The binder covers a surface of plant eukaryotic translation initiation factor 3 subunit K (from Mesangiospermae) that is formed by helices and their neighboring loops. It is a 113-residue nanobody, numbered sequentially along its chain. All structures and binding changes described here are computed predictions, not measurements.

Target sequence: MGREREPQKPQQQQPPQQQQQQVSYTVDQLVAINPYNPDILSELENNVNEQVSSQTYSLDANLCLLRFYQFEPERMSTQIVARILVKALMAMPAPDFGLCLFLIPERVQMEEQFKTLIVLSHYLEVCLCLCNFSCSNVWSERSFTYLFHLQTGRFRQFWDEAAKSRHIVEAVPGFEQAIQSYAIHLLSLTYQKVPRSVLAEAINVEGLSLDKFLEHLVANSGWILEKGHGKGQLIVLPRKEFNHPELKKNTADGIPLEHITRIFPILG

Starting binder sequence: QVQLQESGGGLVQAGGSLRLSCAASGNTLSDYPVGWYRQAPGKEREFVAAIYIYDIPNYADSVKGRFTISRDNAKNTVYLQMNSLKPEDTAVYYCASDRYSYWGQGTQVTVSS

Predicted complex (target, then binder):
């Protein structure tokens, strides 16, 4: 029964089954013991900052913190909330951004930094819908080309918007690489061989920087380049077993192409 | 339950090379980002390198061109190849992953002049 801190079990209290010397609880254990303890709020905020610095991620701890902010809105740190949302973006295709956003008051969502993050999430979600639609149906070659052009344009819009918001996203190390991994995963599901220009747009790397990027991956990670150099080059991606059920969700199954064009902003 | 184990540190002279390993027991590392971090005495822990799901690397500016992060899925291990080592690379090196929020004891790297 030694407890913990915060346990309020009368006089007795503690997680009775296990006591570490100088007990130290994980965030999950602290929430389980006493979810209403104000000291937990500080620990949850520290946990977010550790996720950023160590490039780790805990959706459950982040959702717990957002729920605390609902009960204690005067203690909300918008910097912490922004970090939670950036980490959730990096978890695409998982639905984590939407889950976090649901717990954030509308007035906070209307702030410019959060509007920007919502726009970024929209571009990534559109790319996912296009990927699911492409994978779930048989299309003429011309329709396939059109769908891929739409997807490439949404990644371009994503990177352009992210560049305008560097101070938000650059505060979280690994953001660029996580989004590049997501983009490459979507391309691996829709292409057997990825054209160089498509890859360049999706990962926001071009020219000599792209050559260096590919050189390292070919040497170290099983990427294969076909056809010479330049614009005719095709890239064969290594097979990965990143099996996320949301990526295969079929909300787009059977959706007509004209319906997709009304959903996605292609009129620009 | 699951732990990350660092190994491969040691004493090496400037200009030399070392290869660090980060191995996981239990679950696979191939589906998650894995990072290397280092802490010199009296300094804060700093980011060194990370590898993402398609083996896309990210490096701190101080190590670009000298260090290479890679992954061996068959061994469930992430490697940090450190070339052209400098005395300022002296630190305890740690690995961490999205899936594991626990830091091990690390592995000491000492670069003599």
């Amino acid at each position: 029964m030694g407890r913990e801190r915060e346990p309020q079990k009368p006089q007795q209290q503690q997680p009775p089954q296990q006591q570490q010397q100088q007990v130290s609880y994980t965030v999950d254990q602290l929430v389980a013991i006493n979810p209403y303890n104000p000291d937990i709020l500080s620990e949850l905020e520290n946990n977010v900052n550790e996720q950023v610095s160590s490039q780790t991620y805990s959706l459950d701890a982040n959702l717990c913190l957002l729920r605390f902010y609902q009960f204690e809105p005067e203690r909300m740190s918008t910097q912490i909330v922004a970090r939670i949302l950036v980490k959730a973006l990096m978890a695409m295709p998982a639905p984590d951004f939407g889950l976090c956003l649901f717990l954030i008051p509308e007035r906070v969502q209307m702030e410019e930094q959060f509007k920007t993050l919502i726009v970024l999430s929209h571009y990534l979600e559109v790319c996912l819908c296009l990927c699911n639609f492409s994978c779930s149906n048989v299309w003429s070659e011309r329709s396939f080309t059109y769908l891929f052009h739409l997807q490439t344009g949404r990644f371009r819009q994503f990177w352009d918007e992210a560049a305008k918001s560097r101070h938000i996203v650059e505060a979280v190390p690994g953001f660029e690489q996580a989004i590049q991994s997501y983009a490459i995963h979507l391309l691996s599901l829709t292409y057997q061989k990825v054209p160089r220009s498509v890859l360049a747009e999706a990962i926001n790397v071009e020219g000599l920087s792209l050559d260096k990027f590919l050189e390292h991956l070919v040497a170290n990670s099983g990427w294969i380049l076909e056809k010479g150099h330049g614009k005719g080059q095709l890239i064969v991606l290594p097979r990965k077993e990143f099996n996320h059920p949301e990526l295969k969700k079929n909300t787009a199954d059977g959706i007509p192409l004209e319906h997709i064009t009304r959903i996605f902003p292609i009129l620009g | 339950q699951v732990q990350l184990q660092e190994s491969g540190g040691g004493l090496v002279q400037a200009g030399g090379s070392l290869r660090l390993s980060c191995a996981a027991s239990g679950n696979t590392l191939s589906d998650y980002p894995v990072g290397w971090y280092r802490q010199a005495p009296g300094k804060e822990r700093e980011f060194v390198a990370a590898i993402y799901i398609y083996d896309i690397p990210n490096y701190a500016d101080s190590v670009k061109g000298r260090f290479t992060i890679s992954r061996d899925n068959a061994k469930n291990t992430v490697y940090l190849q450190m070339n052209s080592l400098k005395p300022e690379d002296t630190a305890v090196y740690y690995c961490a992953s999205d899936r594991y929020s626990y830091w091990g004891q690390g592995t000491q790297v000492t670069v003599s002049s």

At the start, the binder's CDR2 loop lies along the target helix running through Q177 to S188 and also reaches target Q55, F213, S221, K240 and F242. Binder framework residues Y37 and F47 meet target S54 and Q55, respectively. Each mutant carries one replacement in the binder and is compared with the template, the best design up to that point.

The first replacement is Y52D in CDR2, where the tyrosine hydrogen bonds to target Q55 and packs against Q177 and A178. It is predicted to weaken binding greatly. No reliable pose emerges, so the new contacts are unknown. A short, charged aspartate probably cannot cover the helix surface as the aromatic ring does.

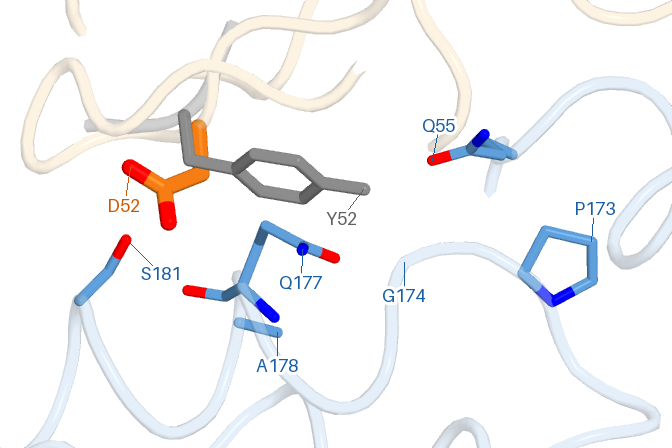
Y52D laid onto the template's pose near target Q55, Q177 and A178, with the old side chain gray, the new one orange and target residues blue. Dashes in these pictures mark polar contacts in a single prediction; a bond that most other predictions lack is treated as absent in the text.

I53P replaces a CDR2 isoleucine that rests on target S181 and F242 and forms a backbone hydrogen bond to K240. The predicted effect on binding is strongly stabilizing, and this mutant becomes the template. The binder shifts, and P53 packs on S181 and hydrogen bonds to it through the backbone, giving up F242 and K240. Proline is compact and restricts the backbone, so it may hold CDR2 in a shape that suits the helix.

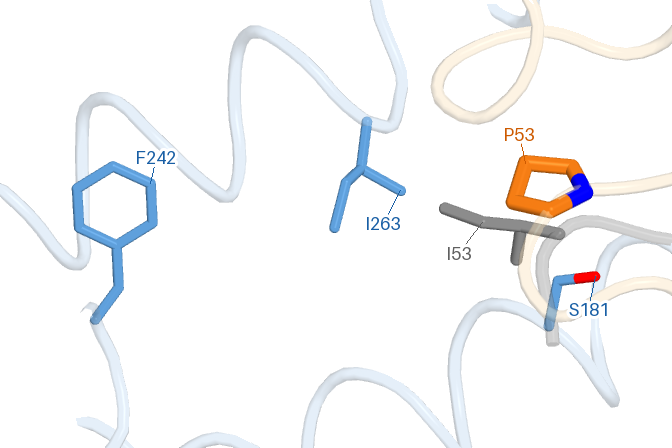
I53P with target S181, F242 and I263.

D31N removes the charge from a CDR1 residue that has no consistent target contact. The mutant is predicted to be affinity-neutral and is not retained. In a shifted pose, N31 lies against target F242, a contact that apparently adds little.

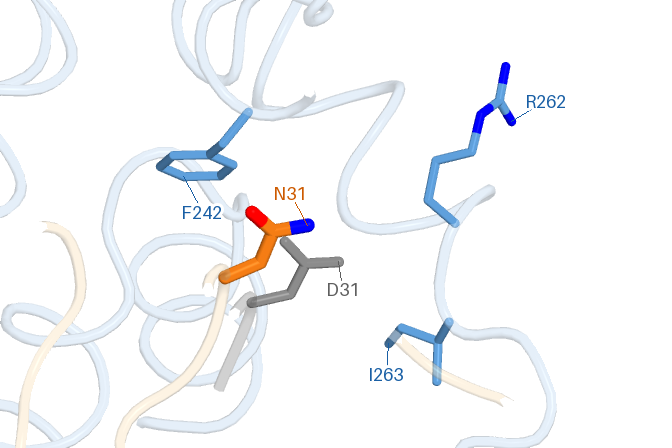
D31N with target F242, R262 and I263.

P53W puts tryptophan in place of the proline that packs on and hydrogen bonds to target S181. Modelled binding is far weaker than that of the template. W53 keeps the backbone bond and reaches target P93, H185 and H244, while binder D55 gains a salt bridge to K240. However, the pose moves, binder Y54 loses its hydrogen bond to H185, and binder Y52 leaves G174. The large ring seems to win its contacts by unseating the rest of the loop.

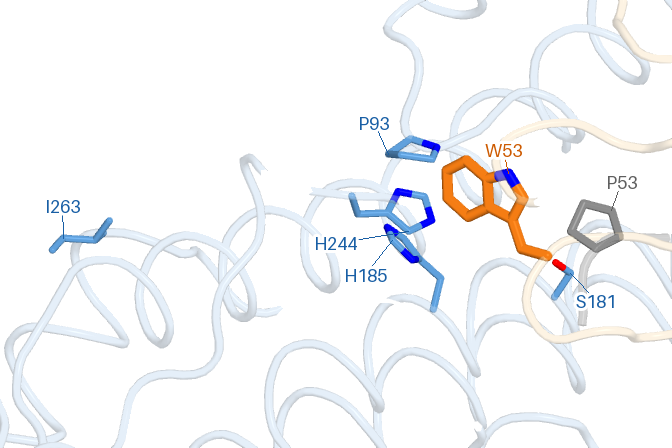
P53W with target P93, S181, H185 and H244.

P33R introduces a long, positive side chain at a binder position with no regular target contact. It seems to leave predicted affinity intact and is set aside. R33 hydrogen bonds to both the side chain and backbone of target Q55. As the binder moves, its Y52 gains packing on S181 and its Y54 a backbone bond to W223, but Y52 loses its bond to Q55 and Y37 loses its hold on target S54. The gains and losses plausibly cancel.

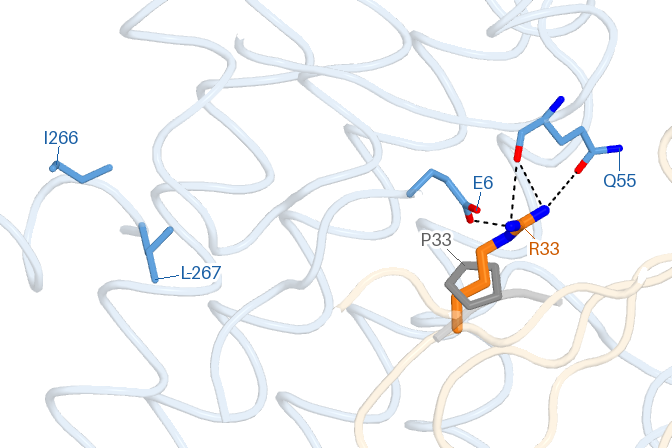
P33R with target E6, Q55, I266 and L267.

N58V replaces a CDR2 asparagine that, in this template, hydrogen bonds to target Q55 and packs against Q177. Against the target, it makes for a worse predicted binder. The pose changes, and V58 retains only the Q177 contact. Valine has no polar side-chain group to offer Q55, which may account for the loss.

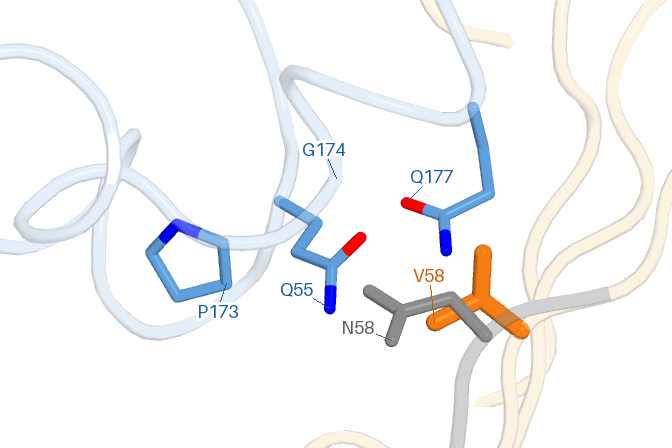
N58V with target Q55, G174 and Q177.

Y54D alters the CDR2 tyrosine that packs against target I184, H185 and K240 and hydrogen bonds to H185 and S188. This replacement is expected to weaken binding severely. The mutant cannot be placed on the target with confidence. Aspartate can accept hydrogen bonds, but it probably lacks both the reach to make these ones and the nonpolar surface to cover I184.

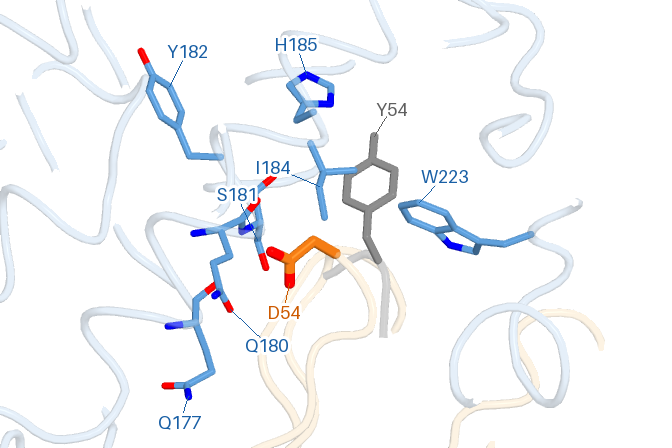
Y54D laid onto the template's pose near target S181, I184, H185 and W223.

P57K exchanges the CDR2 proline resting on target H216 for lysine. The change is computed to be destabilizing for binding. K57 leaves H216 and only grazes Q177. In the altered pose, binder P53 loses its backbone bond to S181 and binder I56 comes off I184. Losing the H216 contact may therefore disturb how neighboring loop residues sit.

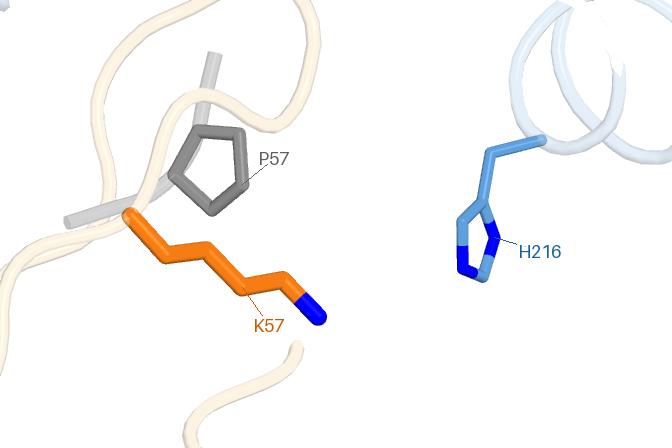
P57K with target H216.

N58W tests a large aromatic side chain where asparagine bonds to target Q55 and touches Q177. The prediction classes it as affinity-reducing. The binder shifts, and W58 packs against both glutamines but makes no hydrogen bond. Small valine and large tryptophan thus lose the same bond, which suggests that polar pairing matters more here than added packing.

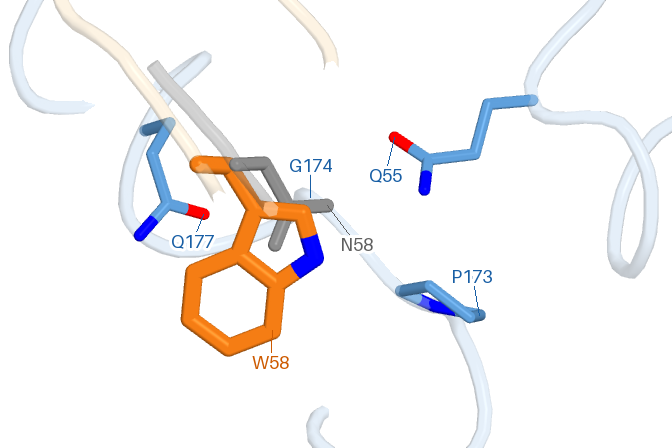
N58W with target Q55, G174 and Q177.

D55G removes a CDR2 side chain that touches and hydrogen bonds to target S221. Predicted binding is stronger than that of the template, and the replacement is carried forward alongside I53P. G55 only brushes L217 and S221. With the accompanying shift, binder Y54 gains a backbone hydrogen bond to target W223, while binder Y52 leaves G174. That bond also appears with the neutral P33R, so it is unlikely to be the whole explanation. Glycine may let the loop turn more easily, or spare it the cost of holding a charge near L217.

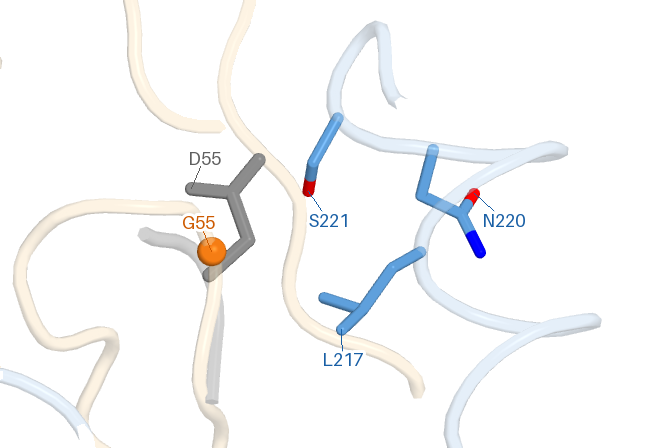
D55G with target L217, N220 and S221.

D31N is next made in the new template, where the aspartate forms a salt bridge with target K240. The replacement appears to leave computed affinity as it is, and D31 stays. N31 trades the salt bridge for packing on F242, and the pose adjusts so that binder Y52 touches G174 and binder Y54 touches P238. Either the salt bridge contributes little or these contacts compensate for it.

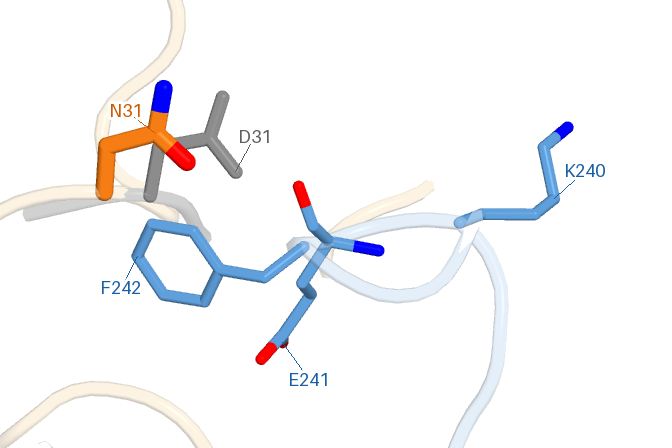
D31N with target K240, E241 and F242.

P53F replaces a proline that now makes only light contact with target S181. The result is a much worse predicted binder. F53 forms a backbone hydrogen bond to S181, and binder Y54 reaches P238 in the shifted pose, so the contacts do not explain the drop. Since isoleucine, tryptophan and phenylalanine all fare far worse than proline, the position probably depends on proline's small size or backbone constraint.

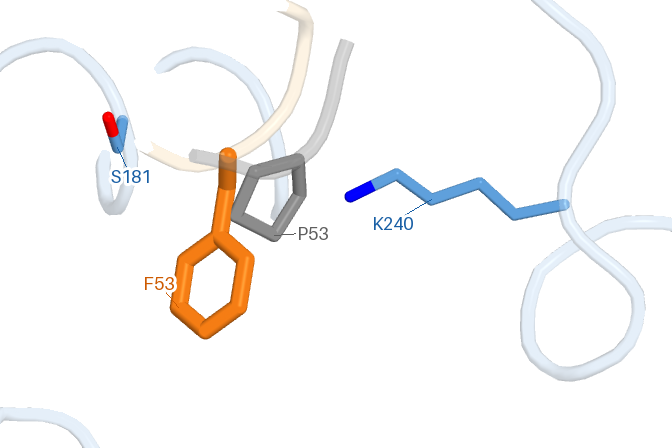
P53F with target S181 and K240.

P57I places a branched, nonpolar side chain where proline packs against target H216. It is predicted to weaken binding to the target. I57 makes only glancing contact with Q177 and H216, and binder I56 loses L217 as the pose moves. Elsewhere, binder Y37 bonds to the Q55 backbone, Y52 reaches S181 and Y54 reaches P238, evidently without making up the difference. As with lysine, the weakened contact with H216 is a plausible cause.

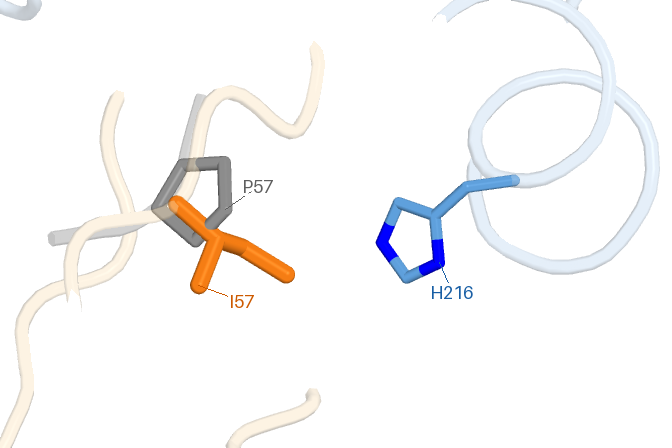
P57I with target H216.

S101G removes a CDR3 serine side chain that lightly touches target R5. The predicted effect is neutral for binding, and the template is unchanged. After a shift, G101 grazes target Q11 and Q12, and binder Y54 picks up P238. These faint contacts near the target's N-terminus appear to count for little.

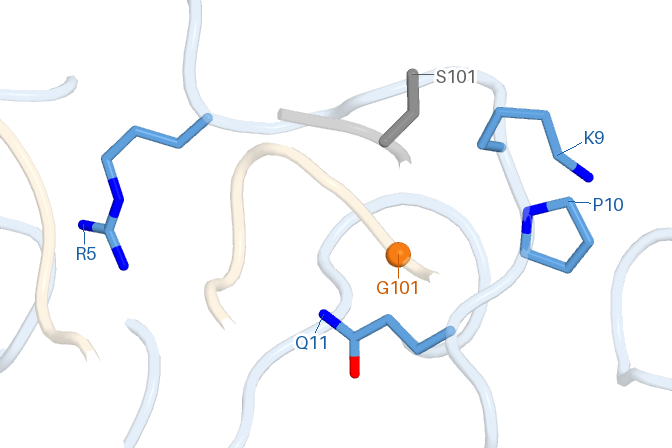
S101G with target R5, K9, P10 and Q11.

P33R is revisited with G55 present, the proline still lacking a consistent target partner. The mutant is computed to be affinity-neutral and is not kept. R33 again bonds to the side chain and backbone of target Q55. In the new pose, binder Y37 also bonds to that backbone, Y52 packs on S181, and I56 gains Q180 but loses L217. In neither template do the arginine's hydrogen bonds bring a net benefit.

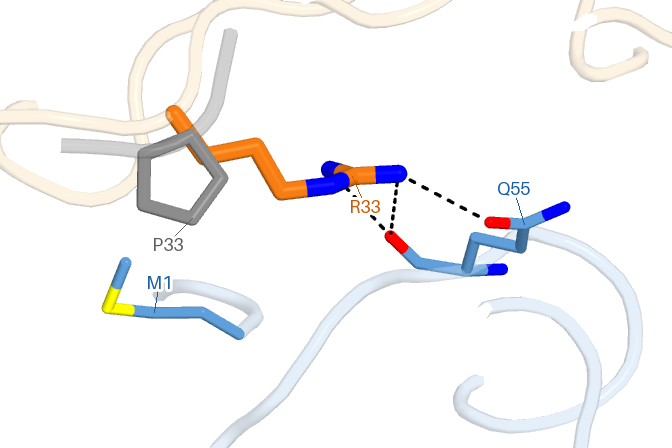
P33R with target M1 and Q55.

P57D introduces a short, acidic side chain in place of the proline lying on target H216. Modelled binding is on par with that of the template, which keeps its proline. Although the pose shifts, D57 stays packed against H216 and adds a hydrogen bond to it. Lysine and isoleucine both loosen this contact, so the position seems to need a close fit to the histidine more than proline itself.

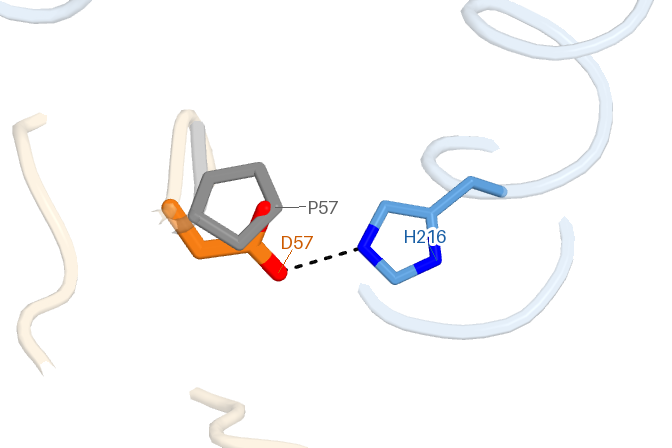
P57D with target H216.

The best design overall carries I53P and D55G. It is predicted to bind far better than the starting nanobody, with moderate confidence in the modelled interface.

Final binder sequence: QVQLQESGGGLVQAGGSLRLSCAASGNTLSDYPVGWYRQAPGKEREFVAAIYPYGIPNYADSVKGRFTISRDNAKNTVYLQMNSLKPEDTAVYYCASDRYSYWGQGTQVTVSS

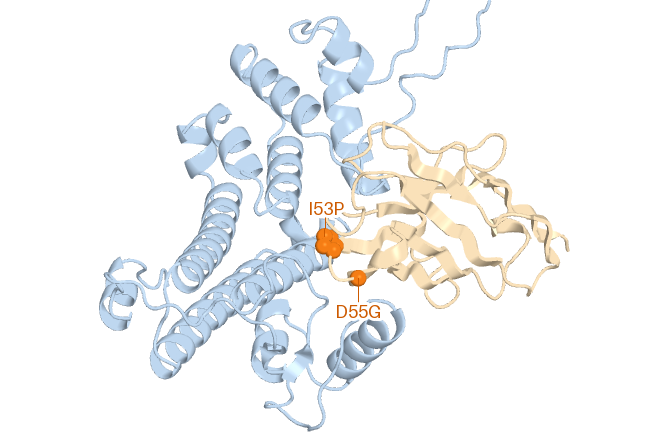
The final complex, with the target pale blue, the binder pale orange and the side chains changed by I53P and D55G as orange spheres.

The predictions favor an interface carried by CDR2, with both of its tyrosines retained. Binder Y52 covers target Q177 and A178. Binder Y54 packs on I184, H185, S188 and K240, hydrogen bonds to H185 and S188, and bonds to W223 through its backbone. Aspartate, the only alternative tested, is very unfavorable at either position. Binder I56 spans target Q177, S181, I184, F213 and L217, which suggests a need for a nonpolar side chain, although it is never varied.

Around these anchors, the predictions favor proline at binder position 53 and glycine at 55. Position 57 suits a compact residue that stays against target H216, either proline or aspartate, and position 58 suits an asparagine that can hydrogen bond to target Q55. Bulky side chains at 53, lysine or isoleucine at 57, and valine or tryptophan at 58 are best avoided. The replacements tried at binder positions 31, 33 and 101 make little predicted difference, even when they add contacts, so this surface appears to reward a well-seated CDR2 loop more than extra bonds at its edges.